Antibody Fv design against a bacterial cyclophilin-like protein

A loop tyrosine marks the binding site on this bacterial cyclophilin-like domain-containing protein, lying between a largely hydrophobic patch of strands and a loop bearing an arginine. All structures and binding verdicts here come from computed predictions, not measurements.

Target, possibly one domain of the protein: MSAACPAAAAEKLTITVTVAGKSFTIVLDDSVTTRALTARLPLELRMSDLNGNEKYAALGAPLPTRSERPGQIRAGDFMLFGDDCLVLFYETFPSAYSYTHLGRADDPEGLSQALGDGDVTVLFERKR

Starting Fv: VH: QVQLQESGPGLVKPSQTLSLTCSFSGFSLTFIPYLVGWIRQPSGKGLEWLAHIEGSGEKYYNPSLKSRLTISKDTSKNQVSLKITSVTAADTAVYFCARDDPSAVGFHDWGQGTLVTVSS VL: DIQMTQSTSSLSASVGDRVTITCRASQDIDGFLSWYQQKPGKAVKLLIYYADNLLSGVPSRFSGSGSGTDYTLTISSLQQEDFATYFCLQLYSDAWTFGQGTKLEIK

Co-folded model of the target and the binder:
């Protein structure tokens, strides 16, 4: 008699984001896009500030996309703009733009403080 | 300083394709979240949104006109183009291009507009 | 499609008056509404975004309010340069819609 094993619940994809010597966790969506992203880690990116509400950097190679208009951006949201621009949001605001949702930081307030005002270097790693 | 300028044919015959170009400066429509849209206004009438394109390449069209509209960008030239097929007298209007600023939800910067007349 | 209704197409007022212009959405638009001013021969200007945020550089006599389906632009003390046509725009859906416009004229 063959017992069908229920599909094991996939462990949540998480990554570590290190900024100015402090580490934060981003919980990733389980998607083709985030699996492609995690396959490229670790990444050390010099992220530019835009509008005092987000940091962004181009990956240089595309990821799969499933763009949607989120309407409301929340501090800690992690998204893809276009097919290769990672965006880490540190303020909550309304948006008319389309993004592929990647995940969300579990401590958005702490991450916002660590990201600071200007350009910043961010290390993205798989969680051990 | 952000500037946008529309250019178009001035006069188009019915059933032809209307082609418009928005040339802009002061920003780039690449991987930064900006968008450029087209809005038209027939004489004495209100504003009608036609389409917009984001720096990502995502495109949105007025559903009542979608089958006739094509929006595109040329990032190397800082241009956004709109084509409207099968024009009629109802397409006679001033055509504006405008940019949304990521810090404000709405069309922040507008061109001066270009008049297009559809006449036989 | 979300329809935007500005029930008053023309409004007469005098310098110094308090003026309100209304815009009603056919469904909840969650504050995704902007207000524009248009004068002949001038570029269209954004005044208010996300229902109630005054754009930097716009005079403080302008304010926006509302939520859900009902939105209002208020000019607290009308000035000569405020005579213009005013449009609302919803940006909630994938198909953006302007109201019909309200022309504000000298009484």
């Amino acid at each position: 008699m063959s017992a069908a094993c229920p599909a094991a619940a996939a462990e949540k994809l998480t990554i570590t984001v290190t900024v100015a010597g402090k580490s934060f966790t981003i919980v990733l969506d389980d998607s083709v896009t985030t699996r492609a992203l995690t396959a490229r880690l670790p990444l050390e990116l010099r992220m530019s500030d835009l509008n005092g509400n987000e940091k962004y950097a181009a990956l240089g190679a595309p990821l799969p996309t499933r763009s949607e208009r989120p309407g409301q951006i929340r501090a800690g949201d992690f998204m893809l703009f276009g097919d290769d621009c990672l965006v880490l949001f540190y303020e909550t605001f309304p948006s008319a733009y389309s993004y592929t949702h990647l995940g969300r930081a579990d401590d958005p307030e702490g991450l916002s403080q660590a990201l600071g005002d200007g350009d910043v270097t961010v290390l993205f790693e798989r969680k051990r | 300083q952000v500037q946008l300028q529309e250019s178009g044919p001035g006069l188009v015959k019915p059933s032809q394709t209307l082609s418009l170009t928005c040339s802009f400066s002061g920003f780039s429509l690449t991987f930064i979240p900006y968008l450029v849209g087209w809005i038209r206004q027939p004489s004495g009438k209100g504003l009608e949104w036609l389409a917009h394109i984001e720096g990502s390449g995502e495109k949105y069209y007025n559903p009542s006109l979608k089958s006739r509209l094509t929006i595109s960008k040329d990032t190397s030239k800082n241009q956004v183009s709109l084509k409207i097929t099968s024009v009629t007298a109802a397409d006679t209007a001033v055509y504006f291009c405008a940019r949304d600023d990521p810090s404000a939800v709405g069309f922040h910067d507008w061109g001066q507009g270009t008049l297009v007349t559809v006449s036989s | 499609d979300i329809q935007m209704t500005q029930s008053t197409s023309s409004l007469s007022a005098s310098v110094g008056d308090r003026v309100t212009i209304t815009c009603r959405a056919s469904q909840d638009i969650d504050g995704f509404l902007s207000w524009y001013q248009q004068k002949p021969g001038k570029a269209v200007k954004l005044l208010i975004y996300y229902a109630d945020n005054l754009l930097s550089g716009v005079p403080s006599r302008f304010s926006g309010s509302g939520s859900g389906t009902d939105y209002t632009l208020t000019i607290s003390s009308l000035q000569q340069e405020d005579f213009a046509t005013y449009f609302c725009l919803q940006l909630y859906s994938d198909a953006w819609t302007f109201g019909q416009g309200t022309k504000l004229e000298i009484k």

Antibody residues carry H: for the heavy chain or L: for the light chain, and target residues have no prefix. Numbering is sequential along each chain.

In the starting design, which is the first lead, CDR-H1 lies between the tyrosine, Y97, and strand residues L50, Y56, F81 and C85. CDR-H2 meets S67 and S98, CDR-L3 meets R69, and both chains touch P94. Each trial mutates the current lead and is compared with it.

Trial 1. With H:I32->V, H:Y34->F and H:D100->K, predicted affinity falls sharply. In the lead, H:I32 rests against L50 and Y56, while H:Y34 and H:D100 only graze the Y97 region. The mutations shorten a hydrophobic side chain, remove a hydroxyl and reverse a charge. No reliable complex emerges to show which matters.

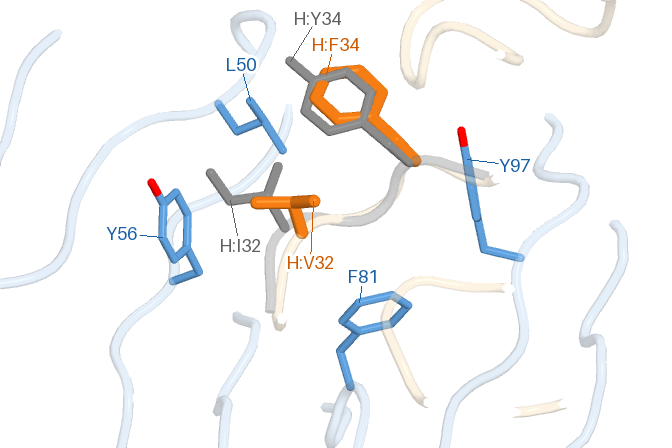
H:I32->V and H:Y34->F are laid onto the lead's pose near L50, Y56, F81 and Y97, with old side chains gray, new ones orange and target residues blue. Throughout, dashed lines are the polar contacts of just the one model drawn; a bond that most other predictions lack is treated as absent in the text.

Trial 2. H:F31->I with H:V105->Y is expected to be a much weaker binder. The ring of H:F31 covers Y56 and C85, and H:V105 in CDR-H3 meets P94. Losing one ring or crowding in another could spoil the fit, but the variant's placement is too uncertain to tell.

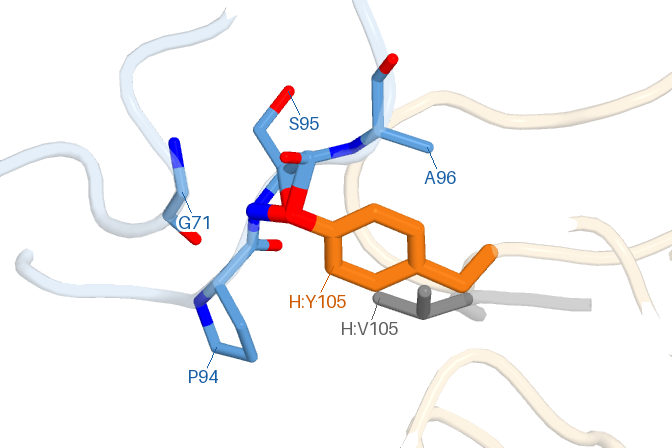
H:V105->Y is shown with G71, P94, S95 and A96.

Trial 3. H:P33->V, H:E54->P and L:Y50->A are predicted to diminish binding greatly, leaving no dependable pose. H:P33 sits among L50, F81 and Y97, H:E54 hydrogen-bonds to the side chain and backbone of S98, and L:Y50 leans on P94. Proline cannot replace the glutamate's bonds, and alanine offers P94 little surface, so several losses may add up.

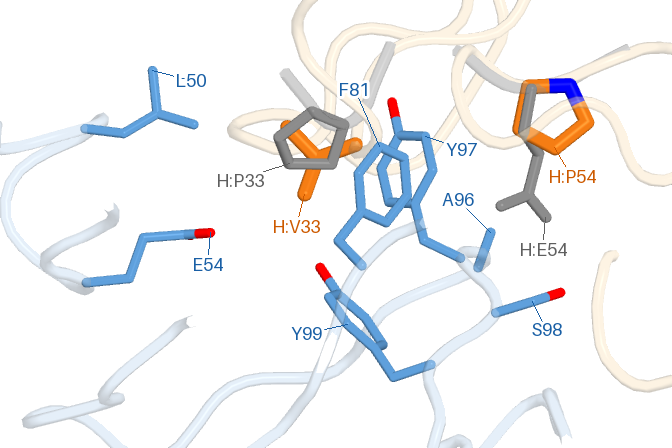
H:P33->V and H:E54->P are laid onto the lead's pose near L50, F81, Y97 and S98.

Trial 4. Predicted affinity drops steeply with H:F31->M, H:S56->W and L:D94->E. These replace the ring on Y56 and C85, enlarge a small CDR-H2 residue against F81, and lengthen the acid paired with R69. Tryptophan may be too bulky here, though the model settles on no pose that could confirm it.

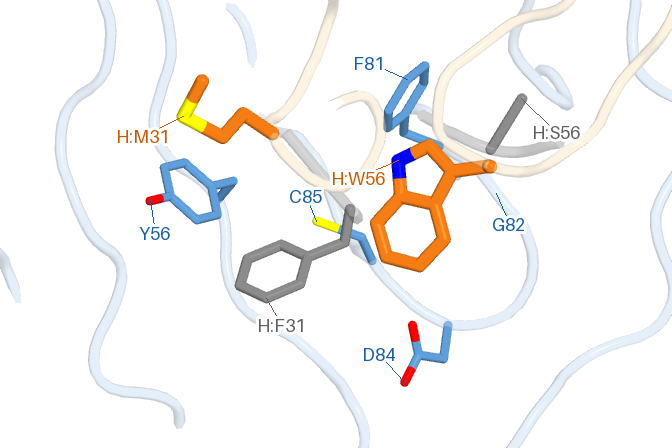
H:S56->W and H:F31->M are shown with Y56, F81 and C85.

Trial 5. The H:G55->M, L:F32->Y variant is expected to be a far weaker binder. H:G55 brushes F81, and L:F32 in CDR-L1 lies against G71 and P94. Glycine may permit a CDR-H2 turn that methionine resists, but without a credible complex this remains a guess.

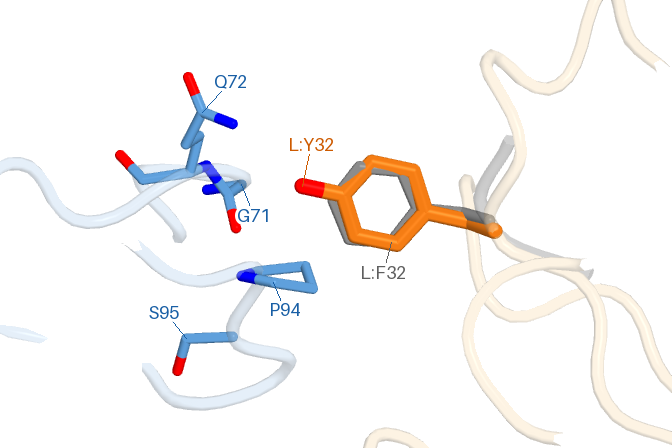
L:F32->Y is shown with G71, Q72 and P94.

Trial 6. H:Y34->F plus L:L91->T is predicted to diminish binding severely, again with no trustworthy pose. H:Y34 only skims L50 and Y97, and L:L91 bonds to R69 through its backbone, which threonine could also do. These contacts do not explain the result.

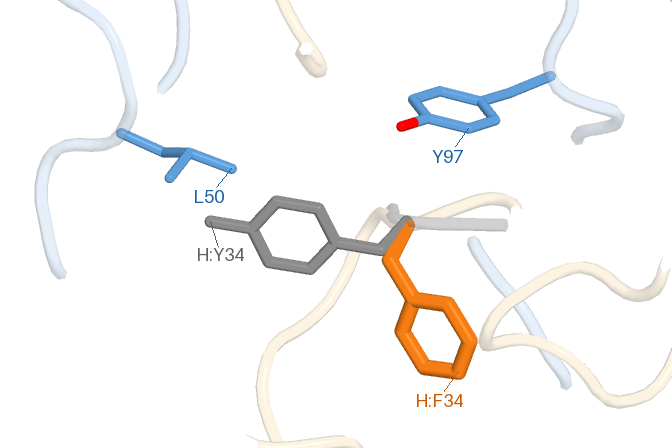
H:Y34->F is shown with L50 and Y97.

Trial 7. With H:P33->D, H:Y34->G and L:Y92->Q, predicted affinity rises. H:D33 gives up proline's packing on L50 and F81, keeps its packing and backbone bond with Y97, and adds hydrogen bonds to N51 and Y99. H:G34 remains marginal, and L:Q92 retains the backbone bond to R69. Nearby, H:I32 gains F81 as H:F31 leaves Y56 and C85. The new polar bonds may outweigh placing the aspartate near the like charge of the target's E54. This becomes the current lead.

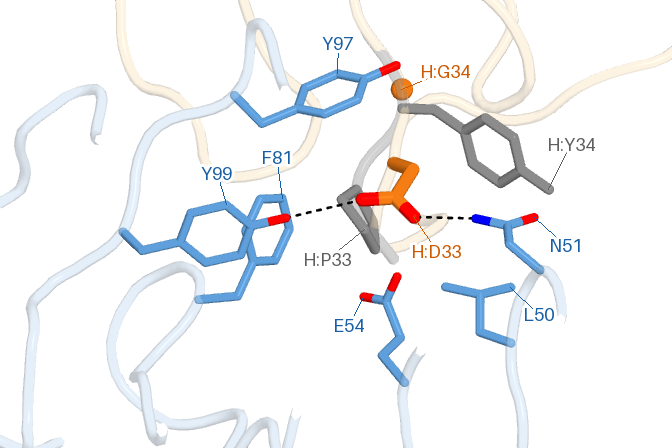
H:P33->D and H:Y34->G are shown with L50, N51, E54, F81, Y97 and Y99.

Trial 8. H:G34->S and L:S93->Y leave predicted affinity about the same. H:S34 still only grazes Y97, and L:Y93 keeps the backbone bond to R69. H:I32 picks up V87 while L:D94 loses its salt bridge to R69, changes that may offset each other. The lead stays.

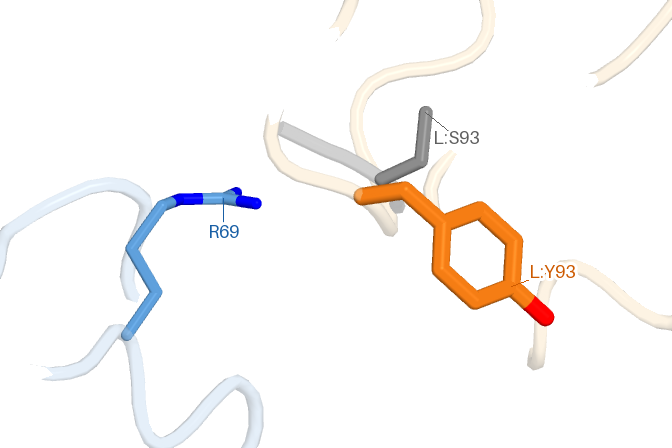
L:S93->Y is shown with R69.

Trial 9. H:F31->L, H:D100->G and H:P102->Y are expected to make a much weaker binder. In the current lead, H:F31 contacts L50, H:D100 hydrogen-bonds to Y97, and H:P102 lightly touches N51 and Y97. Adding glycine and removing proline may loosen CDR-H3, besides costing the aspartate's bond, but no reliable pose is available to check.

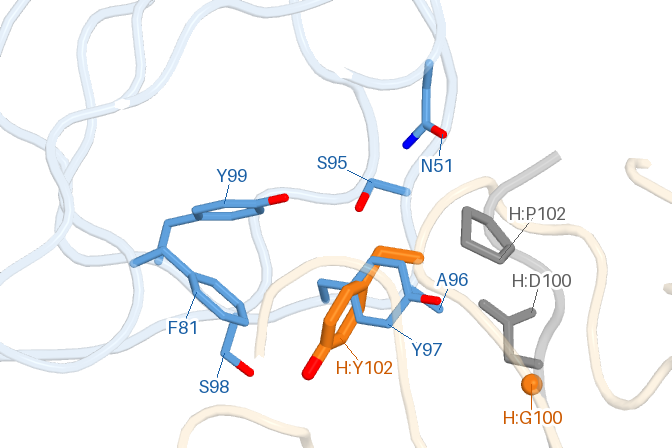
H:P102->Y and H:D100->G are laid onto the lead's pose near N51, S95, A96 and Y97.

Trial 10. H:G34->F with H:E58->D is predicted to boost binding greatly. The shorter H:D58 keeps the hydrogen bond to S67 and shifts its packing from S67 to S98. H:F34 has hardly any contact with Y97, so any benefit may come from shaping CDR-H1. H:D100 now packs against Y97, while H:D33 loses its backbone bond there. These modest shifts do not fully explain so large a gain. Both mutations enter the lead.

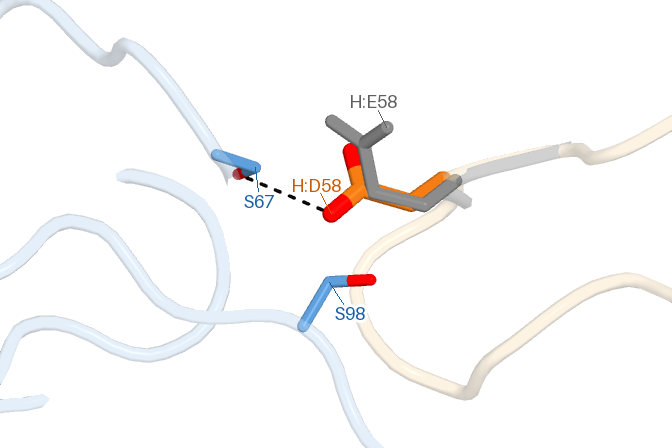
H:E58->D is shown with S67 and S98.

Trial 11. The H:D33->F, H:V105->P, L:Q92->Y variant is expected to be a stronger binder. H:F33 trades the aspartate's contacts with N51 and Y97 for a broad fit across L50, Y56, F81, C85 and V87. An aromatic ring suits this hydrophobic patch and is a plausible source of the gain, though it is not tested alone. H:P105 keeps the P94 contact, and the restored L:Y92 keeps the backbone bond to R69. H:L35 gains a backbone bond to Y97 and H:P102 packs against it, while H:D100 loses its bond there and H:I32 leaves Y56. All three mutations carry forward.

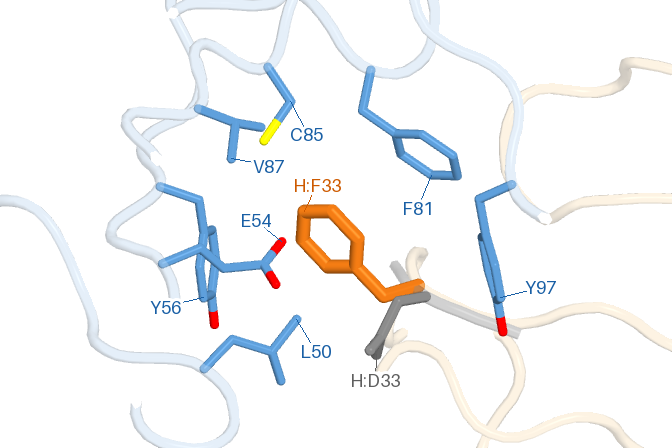
H:D33->F is shown with L50, Y56, F81, C85, V87 and Y97.

Trial 12. Predicted affinity falls with H:F34->L, H:D58->E and L:L91->I. H:E58 still bonds to S67 but packs there instead of on S98, and L:I91 still bonds to R69. H:F33, H:L34 and H:D100 gain hydrogen bonds to Y97, while H:L35 loses its own, along with its A96 contact. Read with trial 10, this suggests a preference for H:F34, H:D58 or both.

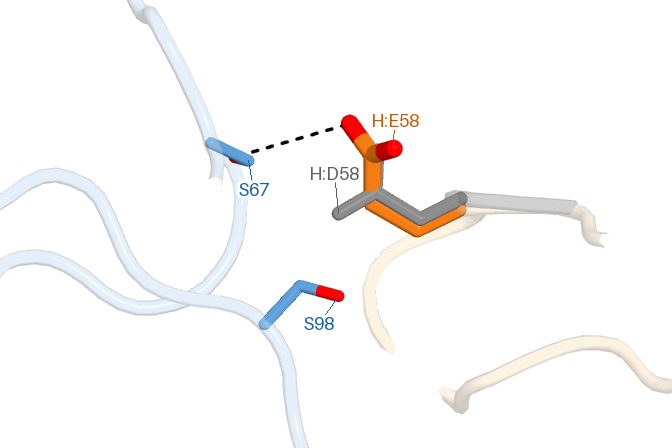
H:D58->E is shown with S67 and S98.

Trial 13. L:F32->Y, L:Y92->V and L:D94->E are predicted to diminish binding. L:Y32 keeps its packing and adds hydrogen bonds to the backbone of G71 and Q72, but L:Y50 loses its bond to Q72. L:V92 still bonds to R69, whereas L:E94 forfeits the salt bridge and H:Y60 slips off the arginine. A looser hold on R69 may contribute, although trial 8 loses the same bridge at no clear net cost.

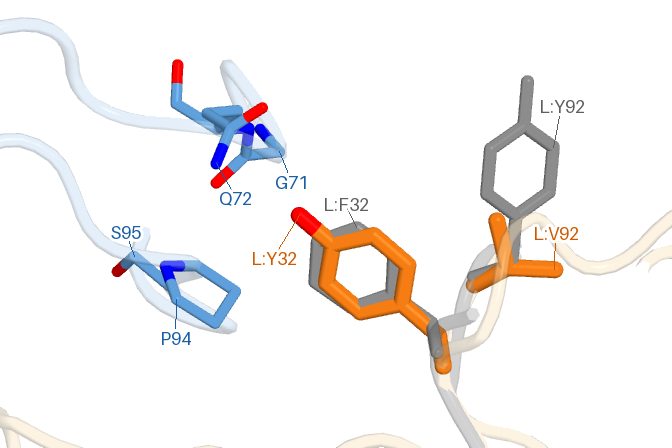
L:F32->Y and L:Y92->V are shown with G71, Q72 and P94.

Trial 14. With H:F33->P and H:F34->Y, predicted affinity plunges. These restore the starting residues, removing the ring that spans the strand patch and adding a hydroxyl at the edge of the site. No convincing pose remains, although the starting design has one with this pair, so their effect appears to depend on the surrounding sequence.

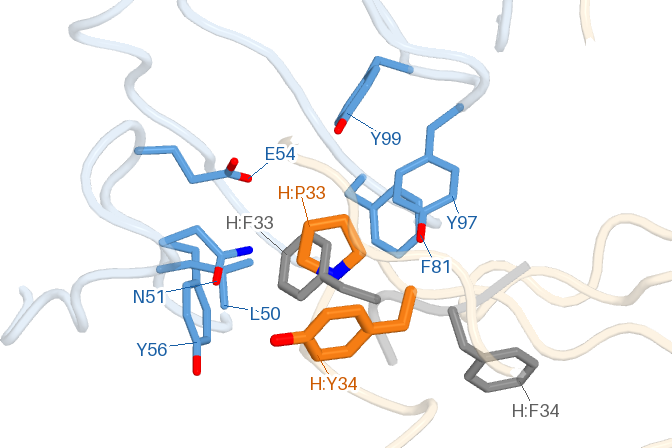
H:F33->P and H:F34->Y are shown with L50, Y56, F81 and Y97.

Trial 15. H:D101->L, L:Y50->F and L:L91->V are expected to leave binding essentially unchanged. H:L101 stays peripheral, and L:V91 preserves the backbone bond to R69. Lacking a hydroxyl, L:F50 loses the Q72 bond but still covers P94. H:L35 leaves A96, and H:S103 moves from N51 to F93. New backbone bonds from H:D100 to Y97 and H:P102 to S95 may compensate. The lead is kept.

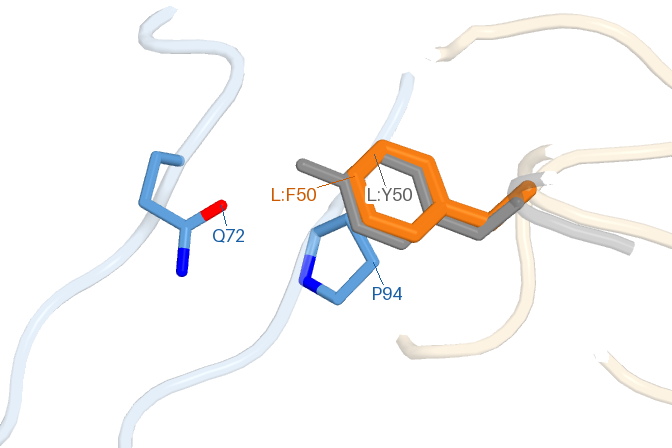
L:Y50->F is shown with Q72 and P94.

Trial 16. H:F33->P together with H:F34->S is expected to give a far weaker binder, and the variant cannot be placed reliably. As in trial 14, the ring across the strands is gone, which makes it the likelier cause. Both trials also remove H:F34, however, so the two losses cannot be separated.

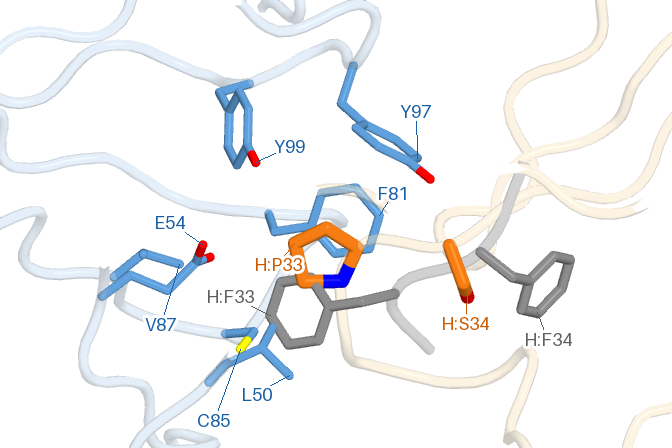
H:F33->P and H:F34->S are shown with L50, F81, C85, V87 and Y97.

Trial 17. H:L35->R and L:L91->D are predicted to diminish binding sharply. H:R35 still touches Y97 but lacks leucine's A96 contact and backbone bond, while L:D91 keeps its backbone bond to R69. H:E54 loses its hold on S98, and new contacts from H:D100 to Y97 and L:F32 to S95 and A96 apparently do not make up for it. Charges in these formerly hydrophobic positions may disturb the fit around the Y97 loop.

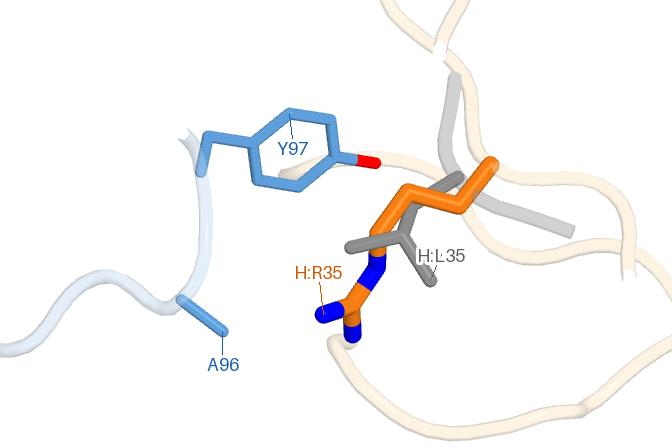
H:L35->R is shown with A96 and Y97.

The best design is the lead from trial 11, with a confidently modelled interface and much higher predicted affinity than the start. Its net mutations are H:P33->F, H:Y34->F, H:E58->D and H:V105->P.

Final Fv: VH: QVQLQESGPGLVKPSQTLSLTCSFSGFSLTFIFFLVGWIRQPSGKGLEWLAHIEGSGDKYYNPSLKSRLTISKDTSKNQVSLKITSVTAADTAVYFCARDDPSAPGFHDWGQGTLVTVSS VL: DIQMTQSTSSLSASVGDRVTITCRASQDIDGFLSWYQQKPGKAVKLLIYYADNLLSGVPSRFSGSGSGTDYTLTISSLQQEDFATYFCLQLYSDAWTFGQGTKLEIK

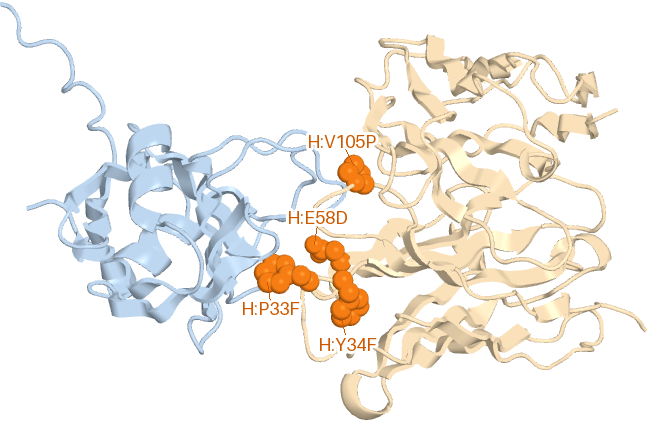
The final complex shows the target in pale blue, the binder in pale orange and side chains that differ from the start as orange spheres.

For this target, the predictions favor hydrophobic cover over the strands, with the ring of H:F33 spanning L50, Y56, F81, C85 and V87, flanked by H:F31 and H:I32 and accompanied by H:F34. Around A96 and Y97, they favor nonpolar packing from H:L35, H:P102 and L:W96. S67 and S98 are matched by hydrogen-bonding side chains at H:E54, H:D58 and H:Y60, and P94 by the rings of H:P105, L:F32 and L:Y50. R69 takes backbone bonds from L:L91 through L:S93, which survive several side-chain swaps, and a salt bridge from the short acid L:D94.

Every trial combines mutations, so the cautions are provisional. The predictions argue against trading H:F33 for proline, putting charges at H:L35 and L:L91, adding bulk at H:G55 or H:S56, and lengthening H:D58 or L:D94. They also give no reason to chase hydrogen bonds for their own sake, since variants that gain them can still be weaker predicted binders.